Mutations at a nanobody interface with nuclear transport factor 2

The target is nuclear transport factor 2 from Dictyostelium, and the binder is a nanobody.

Target sequence: MQSVDPQVVGVGKQFVEHYYGIFDSNRAGLTQIYQQQTTLTWEGKFLSGADAIVKHIVELPFQQTNRKINSIDCQQTYQPGIMITVTGTLIIDGEAKNQLKFVQVFNLASNNGSFLLINDFFRLVLD

Starting nanobody: DVQLQASGGGSVQAGGSLRLSCVASQNLSEFFSLGWYRQVPGSQRERVALILARYIFYAGSVEGRFTISRDNAKNSIYLQMNNLKPEDSAVYYCRADGDDVYWGQGTQVTVSS

The predicted pose of the binder on its target:
């Protein structure tokens, strides 16, 4: 039976928990995660570098976010690294009726025993 | 350079209606977010209505009374305001988010009791 290495899944899930923990508590803190070489495509808008990416995220037209994760899929990549796909529901401004379905993809590169976020894709999904 | 021109404000009695318009200098498809905000003197601007991608949200205080819409052919965003109350009196601003955040100059709405 084929399966993804549990250690790869564990690292990927820890990254997702950490990322959204910061996003949903204090988005400006995402400067700790985004690098100079990181790129983000957010609803088709391409952004390069930590400063541009964090500015965009901080300036989004909502103040509070929470989310419910539906799925996290992880695979090792050959660069090497971890590709992570997350699906879930984003709740804005504390109102259950203000719900957005989303998909987000993270590409982490392996770097000297740790992982760096290199690519990030975010899309809102319709029902 | 993106320009947003808001209009349609005015004075009405409580229970009345107004329709605000905001014309953008670029195609609305270049923005991922379009919204209406309002501000009374001494307060921060508050979000009244929002189109984010294809999702639409309203502030609780206006839900059921206000409707945001768009007309891509006219590069225009609208706010239909029904059953207006004195507490709806404010300067109303349109906002568009694309490569940057853009604001209109505002249009005054005054609702008398």
């Amino acid at each position: 039976m084929q399966s993804v290495d549990p250690q790869v899944v564990g690292v990927g899930k820890q990254f997702v928990e950490h990322y959204y923990g910061i996003f949903d508590s204090n988005r400006a803190g995402l400067t700790q995660i985004y690098q100079q070489q990181t790129t983000l495509t957010w609803e088709g808008k391409f952004l390069s570098g930590a400063d541009a990416i964090v500015k965009h995220i901080v300036e989004l037209p909502f103040q509070q976010t929470n989310r419910k994760i539906n799925s996290i899929d992880c695979q090792q990549t050959y660069q090497p690294g971890i590709m992570i796909t997350v699906t879930g529901t984003l709740i804005i401004d504390g109102e259950a009726k203000n719900q957005l379905k989303f998909v987000q993809v993270f590409n982490l590169a392996s770097n000297n025993g740790s992982f760096l976020l290199i690519n990030d894709f975010f899309r809102l999904v319709l029902d | 350079d993106v320009q947003l021109q808001a209009s349609g404000g005015g004075s009405v009695q409580a229970g009345g209606s107004l329709r605000l318009s905001c014309v953008a200098s670029q195609n609305l498809s270049e923005f991922f977010s379009l919204g209406w905000y309002r501000q009374v003197p001494g307060s921060q601007r508050e979000r009244v209505a929002l189109i984010l991608a294809r999702y639409i949200f309203y502030a609780g205080s206006v839900e059921g009374r206000f409707t945001i819409s768009r007309d891509n052919a006219k590069n225009s965003i609208y706010l239909q305001m029904n059953n207006l109350k004195p507490e709806d009196s404010a300067v109303y601003y349109c906002r568009a988010d694309g490569d940057d955040v853009y604001w209109g100059q505002g249009t005054q709405v005054t609702v008398s009791s």

The site spans a target helix bearing Lys55, His56 and Glu59, the following loop through Pro61 and Phe62, and neighbouring strands and loops that include Trp42, Lys45, Leu100 and Leu126. Numbering is sequential along each chain and follows no antibody scheme. All structures and outcomes here are computed predictions, not assay results. Every mutation is in the binder, and each mutant is compared with its parent, the best design so far.

1. In Phe32Asp/Tyr55Ile, the original CDR1 phenylalanine rests against target Trp42, His56 and Leu60, while the CDR2 tyrosine lies on target Leu100 and Leu126 and hydrogen-bonds to the backbone of Lys101 and Val125. The mutant is expected to fall far short of the parent in binding. It cannot be placed reliably on the target, plausibly because two aromatic anchors disappear together.

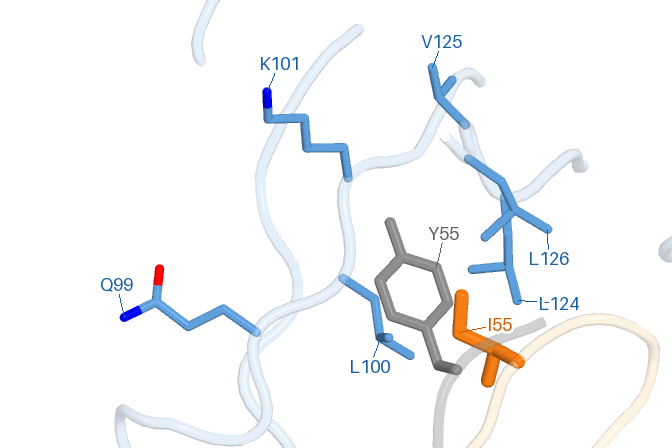
Tyr55Ile near target Leu100, Lys101, Val125 and Leu126, with the old side chain gray, the new one orange and target residues blue. Here and below, any dashes link polar atoms that lie close in one sampled model; the discussion ignores those that don't recur across predictions.

2. Phe32Trp/Gly98Ile changes the same phenylalanine and a CDR3 glycine whose backbone hydrogen-bonds to target Lys45. This mutant is predicted to bind more strongly, and becomes the parent. Trp32 keeps the phenylalanine's partners and also reaches target Glu43 and Pro61. Ile98 leans on target Lys45, which now bonds to the backbone of binder Glu30. The larger ring may fill its site better, although the two mutations cannot be separated.

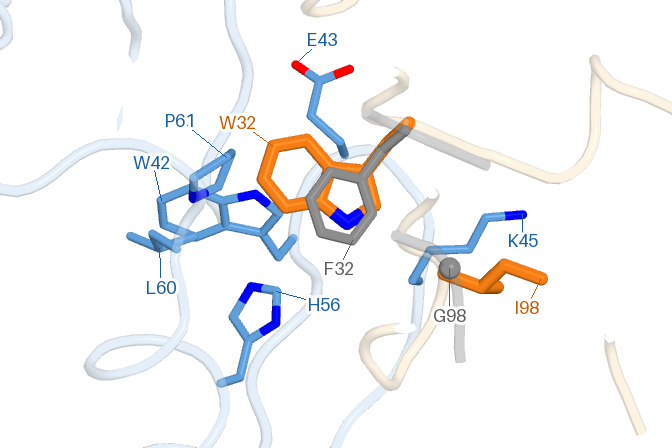
Phe32Trp/Gly98Ile with target Trp42, Glu43, Lys45, His56, Leu60 and Pro61.

3. Ser33Ala/Leu52Met replaces a serine grazing target Pro61 and a leucine contacting target Phe62 and Leu100. The pair is computed to leave the binder better able to bind, and is carried forward. Ala33 remains peripheral, Met52 retains target Phe62, and binder Asp99 gains contact with target Leu47. These small shifts do not clearly explain the gain.

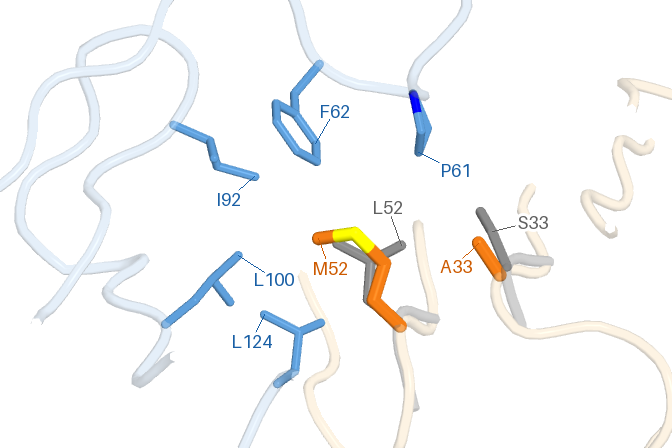
Ser33Ala/Leu52Met with target Pro61, Phe62, Leu100 and Leu124.

4. Arg95Ser/Asp97Ser alters CDR3, where the arginine hydrogen-bonds to the backbone of target Glu59 and lies against Pro61, and the aspartate only brushes both. Binding is expected to fall well below the parent's. No dependable complex emerges. Losing the arginine is the likelier cause, since serine is presumably too short to reach its partners.

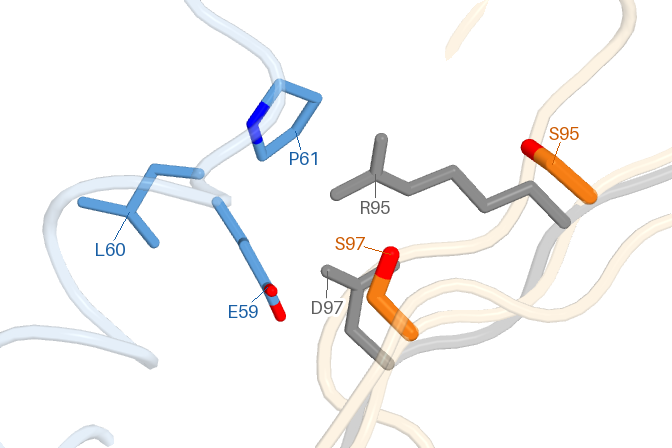
Arg95Ser/Asp97Ser beside target Glu59, Leu60 and Pro61.

5. In Arg54Gly/Phe57Leu, the outgoing CDR2 arginine rests on target Leu126, and the phenylalanine on target Ile92, Asn98 and Leu100. The mutant is predicted to bind more tightly, and takes over as the parent. Gly54 scarcely meets the target, Leu57 preserves the ring's contacts, and framework Arg47 gains a salt bridge to target Glu95. An aliphatic side chain apparently suffices for this largely nonpolar patch.

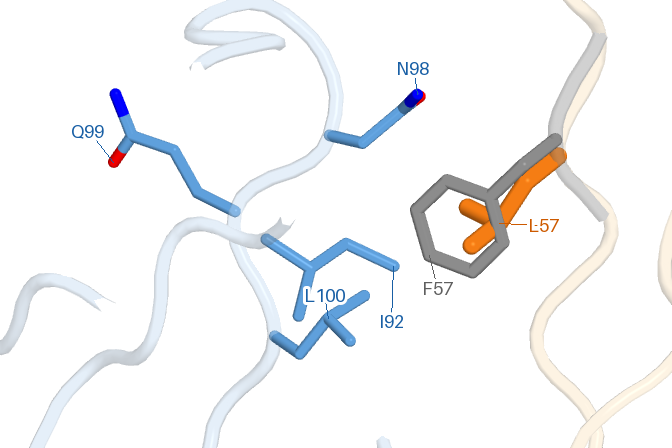
Phe57Leu with target Ile92, Asn98 and Leu100.

6. Trp32Val/Tyr58Ser/Arg95His/Asp100Trp replaces the broadly packed tryptophan, a tyrosine skimming target Asn98, the arginine bonded to target Glu59, and an aspartate salt-bridged to target Lys55. The mutant is modelled as far less able to bind. Val32 contacts only target Lys45, Trp100 just grazes it, and His95 has no stable partner. New backbone bonds from Ser58 to target Lys97 and Asn98 seem unable to offset these losses.

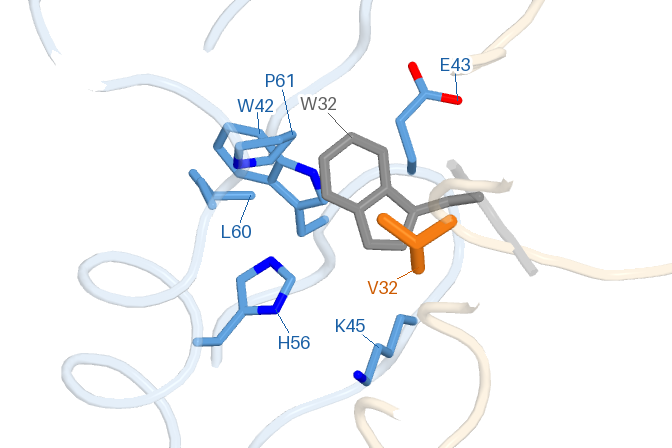
Trp32Val with target Trp42, Lys45, His56, Leu60 and Pro61.

7. Arg95Lys/Asp100Gln makes milder substitutions at the residues holding target Glu59 and Lys55. The mutant is expected to trail the parent by a wide margin. Lys95 only brushes target Pro61 and loses the backbone bond, while neutral Gln100 forms no salt bridge. Positive charge alone may not substitute for arginine's reach and flat hydrogen-bonding tip, though either mutation could be responsible.

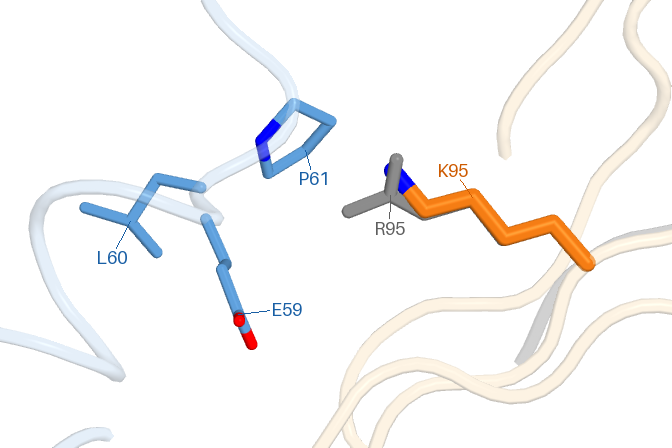
Arg95Lys beside target Glu59, Leu60 and Pro61.

8. Glu30Met/Asp97Asn removes two acids, the first bonded through its backbone to target Lys45, the second at the fringe of target Glu59 and Pro61. This mutant is predicted to bind much more weakly. Asn97 gains a bond to the backbone of target Glu59, but Met30 makes no lasting contact. Elsewhere, binder Trp32, Arg47 and Met52 lose target Glu43, Glu95 and Leu124, respectively, suggesting an unfavorable shift across the interface.

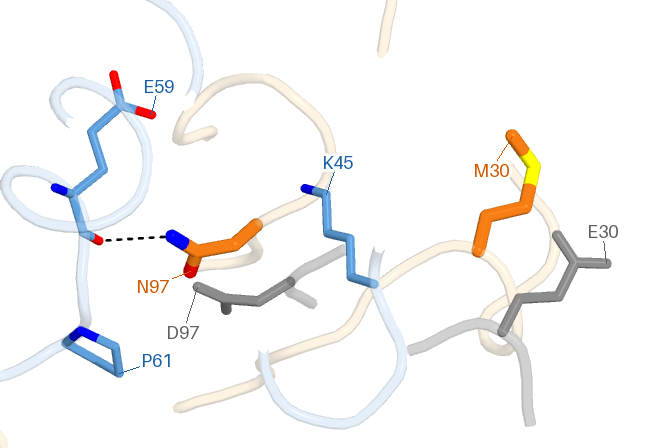
Glu30Met/Asp97Asn with target Lys45, Glu59 and Pro61.

9. Met52Phe/Asp100Trp exchanges a methionine now lying on target Phe62 and Leu124, and the aspartate paired with target Lys55. The pair is computed to impair binding severely. Phe52 adds target Pro61 and Leu100, and Trp100 rests against target Lys55, but the salt bridge is gone, as is the bond from binder Arg47 to the target Pro61 backbone. Extra bulk appears a poor trade for these polar links.

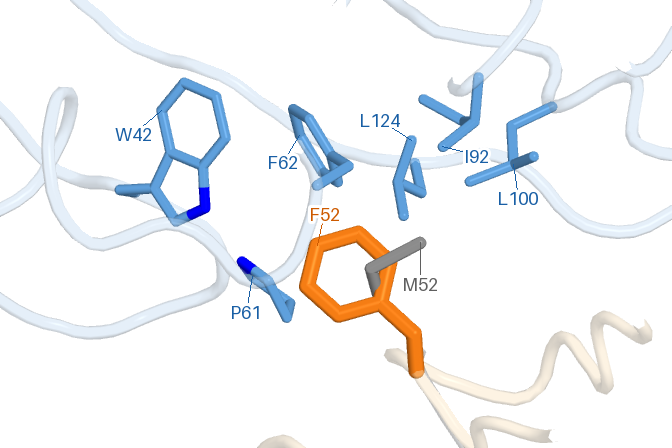
Met52Phe with target Pro61, Phe62, Leu100 and Leu124.

10. In Ser29Thr/Tyr58Pro/Ile98Asp/Asp99Thr, the serine and tyrosine lightly touch target Lys45 and Asn98, respectively, while the isoleucine lies on target Lys45 and the aspartate on target Leu47. The mutant is expected to surpass the parent in binding, and replaces it. Thr29 has no steady partner, Pro58 stays marginal, Asp98 skirts target Lys45 and His56, and Thr99 keeps target Leu47. Moving the acid toward a lysine and away from a leucine may help, but no new contact explains the gain.

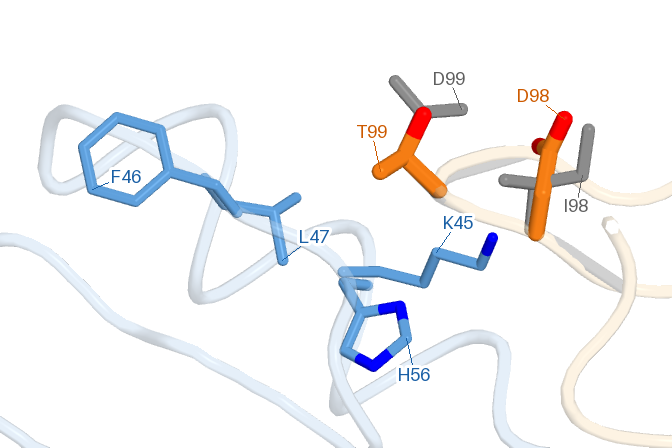
Ile98Asp/Asp99Thr with target Lys45, Leu47 and His56.

11. Leu57Asp/Pro58Asp changes the leucine resting on target Asn98 and Leu100 and the proline bordering target Glu95 and Asn98. The mutant is predicted to bind far less strongly. Neither aspartate holds a stable contact. Charged groups likely suit the target's leucine poorly, and its nearby Glu95 may repel them.

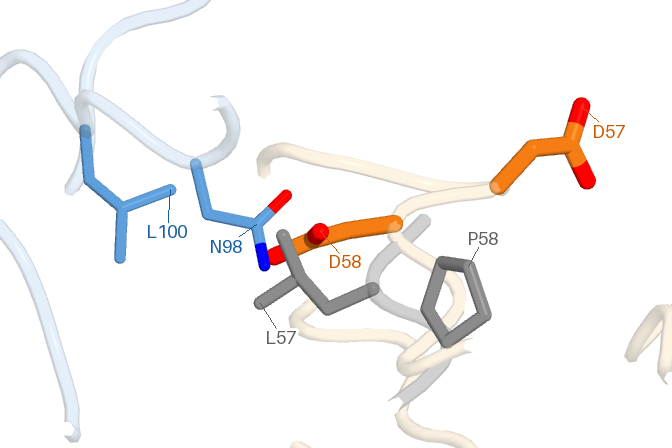
Leu57Asp/Pro58Asp near target Asn98 and Leu100, with the parent laid onto the mutant's pose.

12. Leu50Arg/Leu57Tyr replaces two CDR2 leucines, one against target Pro61 and the other against target Asn98 and Leu100. The mutant is modelled as much less able to bind. Its position on the target is uncertain. Because earlier parents accommodate phenylalanine at position 57, the long, charged Arg50 is the more likely culprit, though the tyrosine's hydroxyl could contribute.

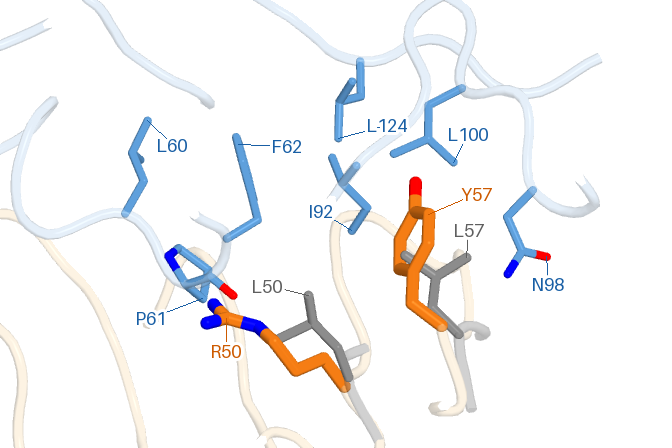
Leu50Arg/Leu57Tyr near target Pro61, Phe62, Asn98 and Leu100, with the mutant laid onto the parent's pose.

13. Glu30Ala/Asp98Trp substitutes two acids near target Lys45, the glutamate bonding to it through the backbone and the aspartate touching it lightly. The mutant is expected to fall short of the parent in binding. Ala30 loses the hydrogen bond, while Trp98 settles against the lysine. That packing may not repay the loss of the bond and of negative charge near a basic residue.

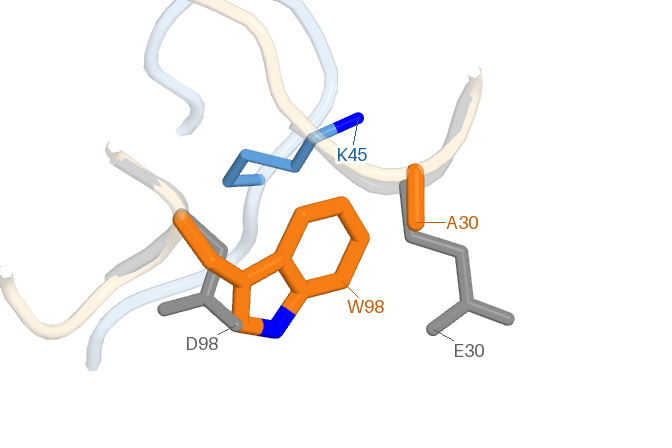
Glu30Ala/Asp98Trp beside target Lys45.

14. Leu50Glu/Tyr55Glu alters the leucine on target Pro61 and the tyrosine that covers target Leu100 and Leu124 to Leu126 while bonding to the target backbone. This mutant is predicted to bind much less tightly. Glu50 still meets target Pro61, and Glu55 target Leu100 and Leu126, but the tyrosine's hydrogen bonds vanish. Holding carboxylates against nonpolar surfaces presumably adds a desolvation cost.

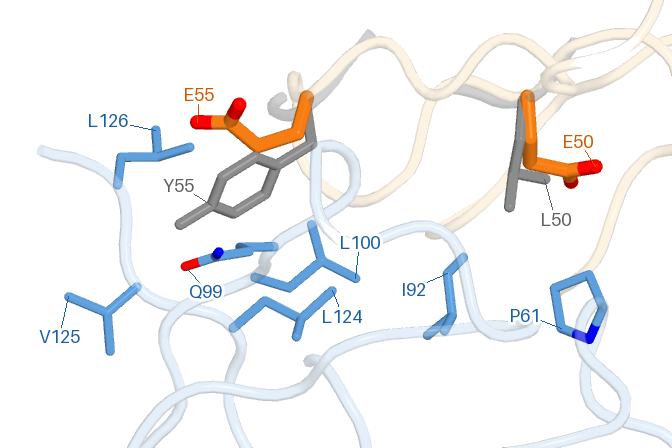
Leu50Glu/Tyr55Glu with target Pro61, Leu100, Leu124, Val125 and Leu126.

15. Trp32Leu/Asp98Gly shrinks the tryptophan spanning target Trp42, Glu43, His56, Leu60 and Pro61, and the aspartate at the edge of target Lys45 and His56. The pair is computed to weaken binding greatly. Leu32 retains only target Trp42, and Gly98 takes over the backbone bond to target Lys45 from binder Glu30. Leucine seems too small to span the tryptophan's site.

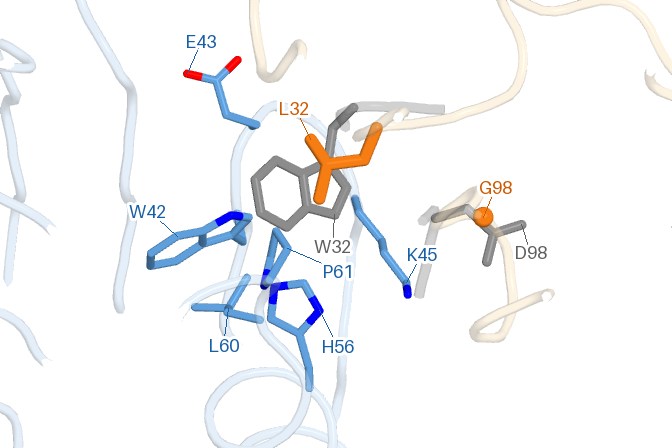
Trp32Leu/Asp98Gly with target Trp42, Lys45, His56, Leu60 and Pro61.

16. Met52Ser/Asp98Phe replaces the methionine on target Phe62 and Leu124, along with the same peripheral aspartate. The mutant is expected to bind less well than the parent. Ser52 only grazes target Leu124, and Phe98 lies against target Lys45. Lost nonpolar packing at position 52 may outweigh whatever the new ring contributes.

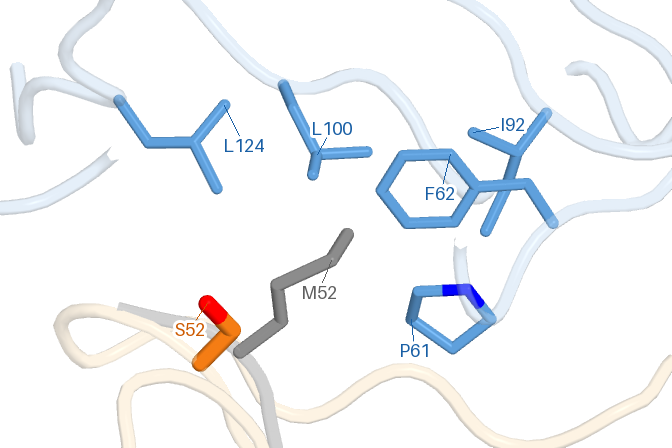
Met52Ser with target Phe62, Leu100 and Leu124.

The best design is mutant 10, which also inherits the changes of mutants 2, 3 and 5, apart from the superseded Ile98. It is predicted to bind far better than the starting nanobody, with a confidently modelled interface.

Final nanobody: DVQLQASGGGSVQAGGSLRLSCVASQNLTEFWALGWYRQVPGSQRERVALIMAGYILPAGSVEGRFTISRDNAKNSIYLQMNNLKPEDSAVYYCRADDTDVYWGQGTQVTVSS

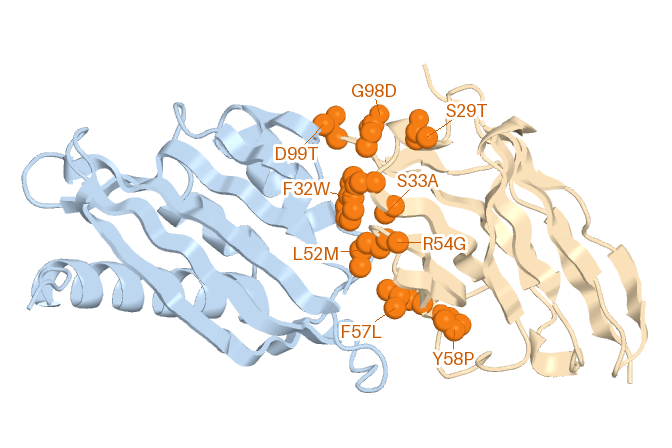
The final complex, with the target pale blue, the binder pale orange and side chains that differ from the start as orange spheres.

Because the mutations come in groups, preferences at single positions remain inferences. The predictions favor two aromatic anchors on the binder: tryptophan at 32, spread over target Trp42, His56, Leu60 and Pro61, and tyrosine at 55, covering target Leu100 and Leu126 while bonding to the backbone. Moderately sized nonpolar side chains, Leu50, Met52 and Leu57, suit target Pro61, Phe62 and Leu100. The favored polar links join binder Arg95 to the target Glu59 backbone, binder Asp100 to target Lys55, and framework Arg47 to target Asp93 and Glu95. Near target Lys45, the best design carries acids at 30 and 98, although isoleucine is also accommodated at 98. The predictions argue against shrinking the anchors, placing charge at 50, 55 or 57, and surrendering Arg95 or Asp100, even for similar side chains.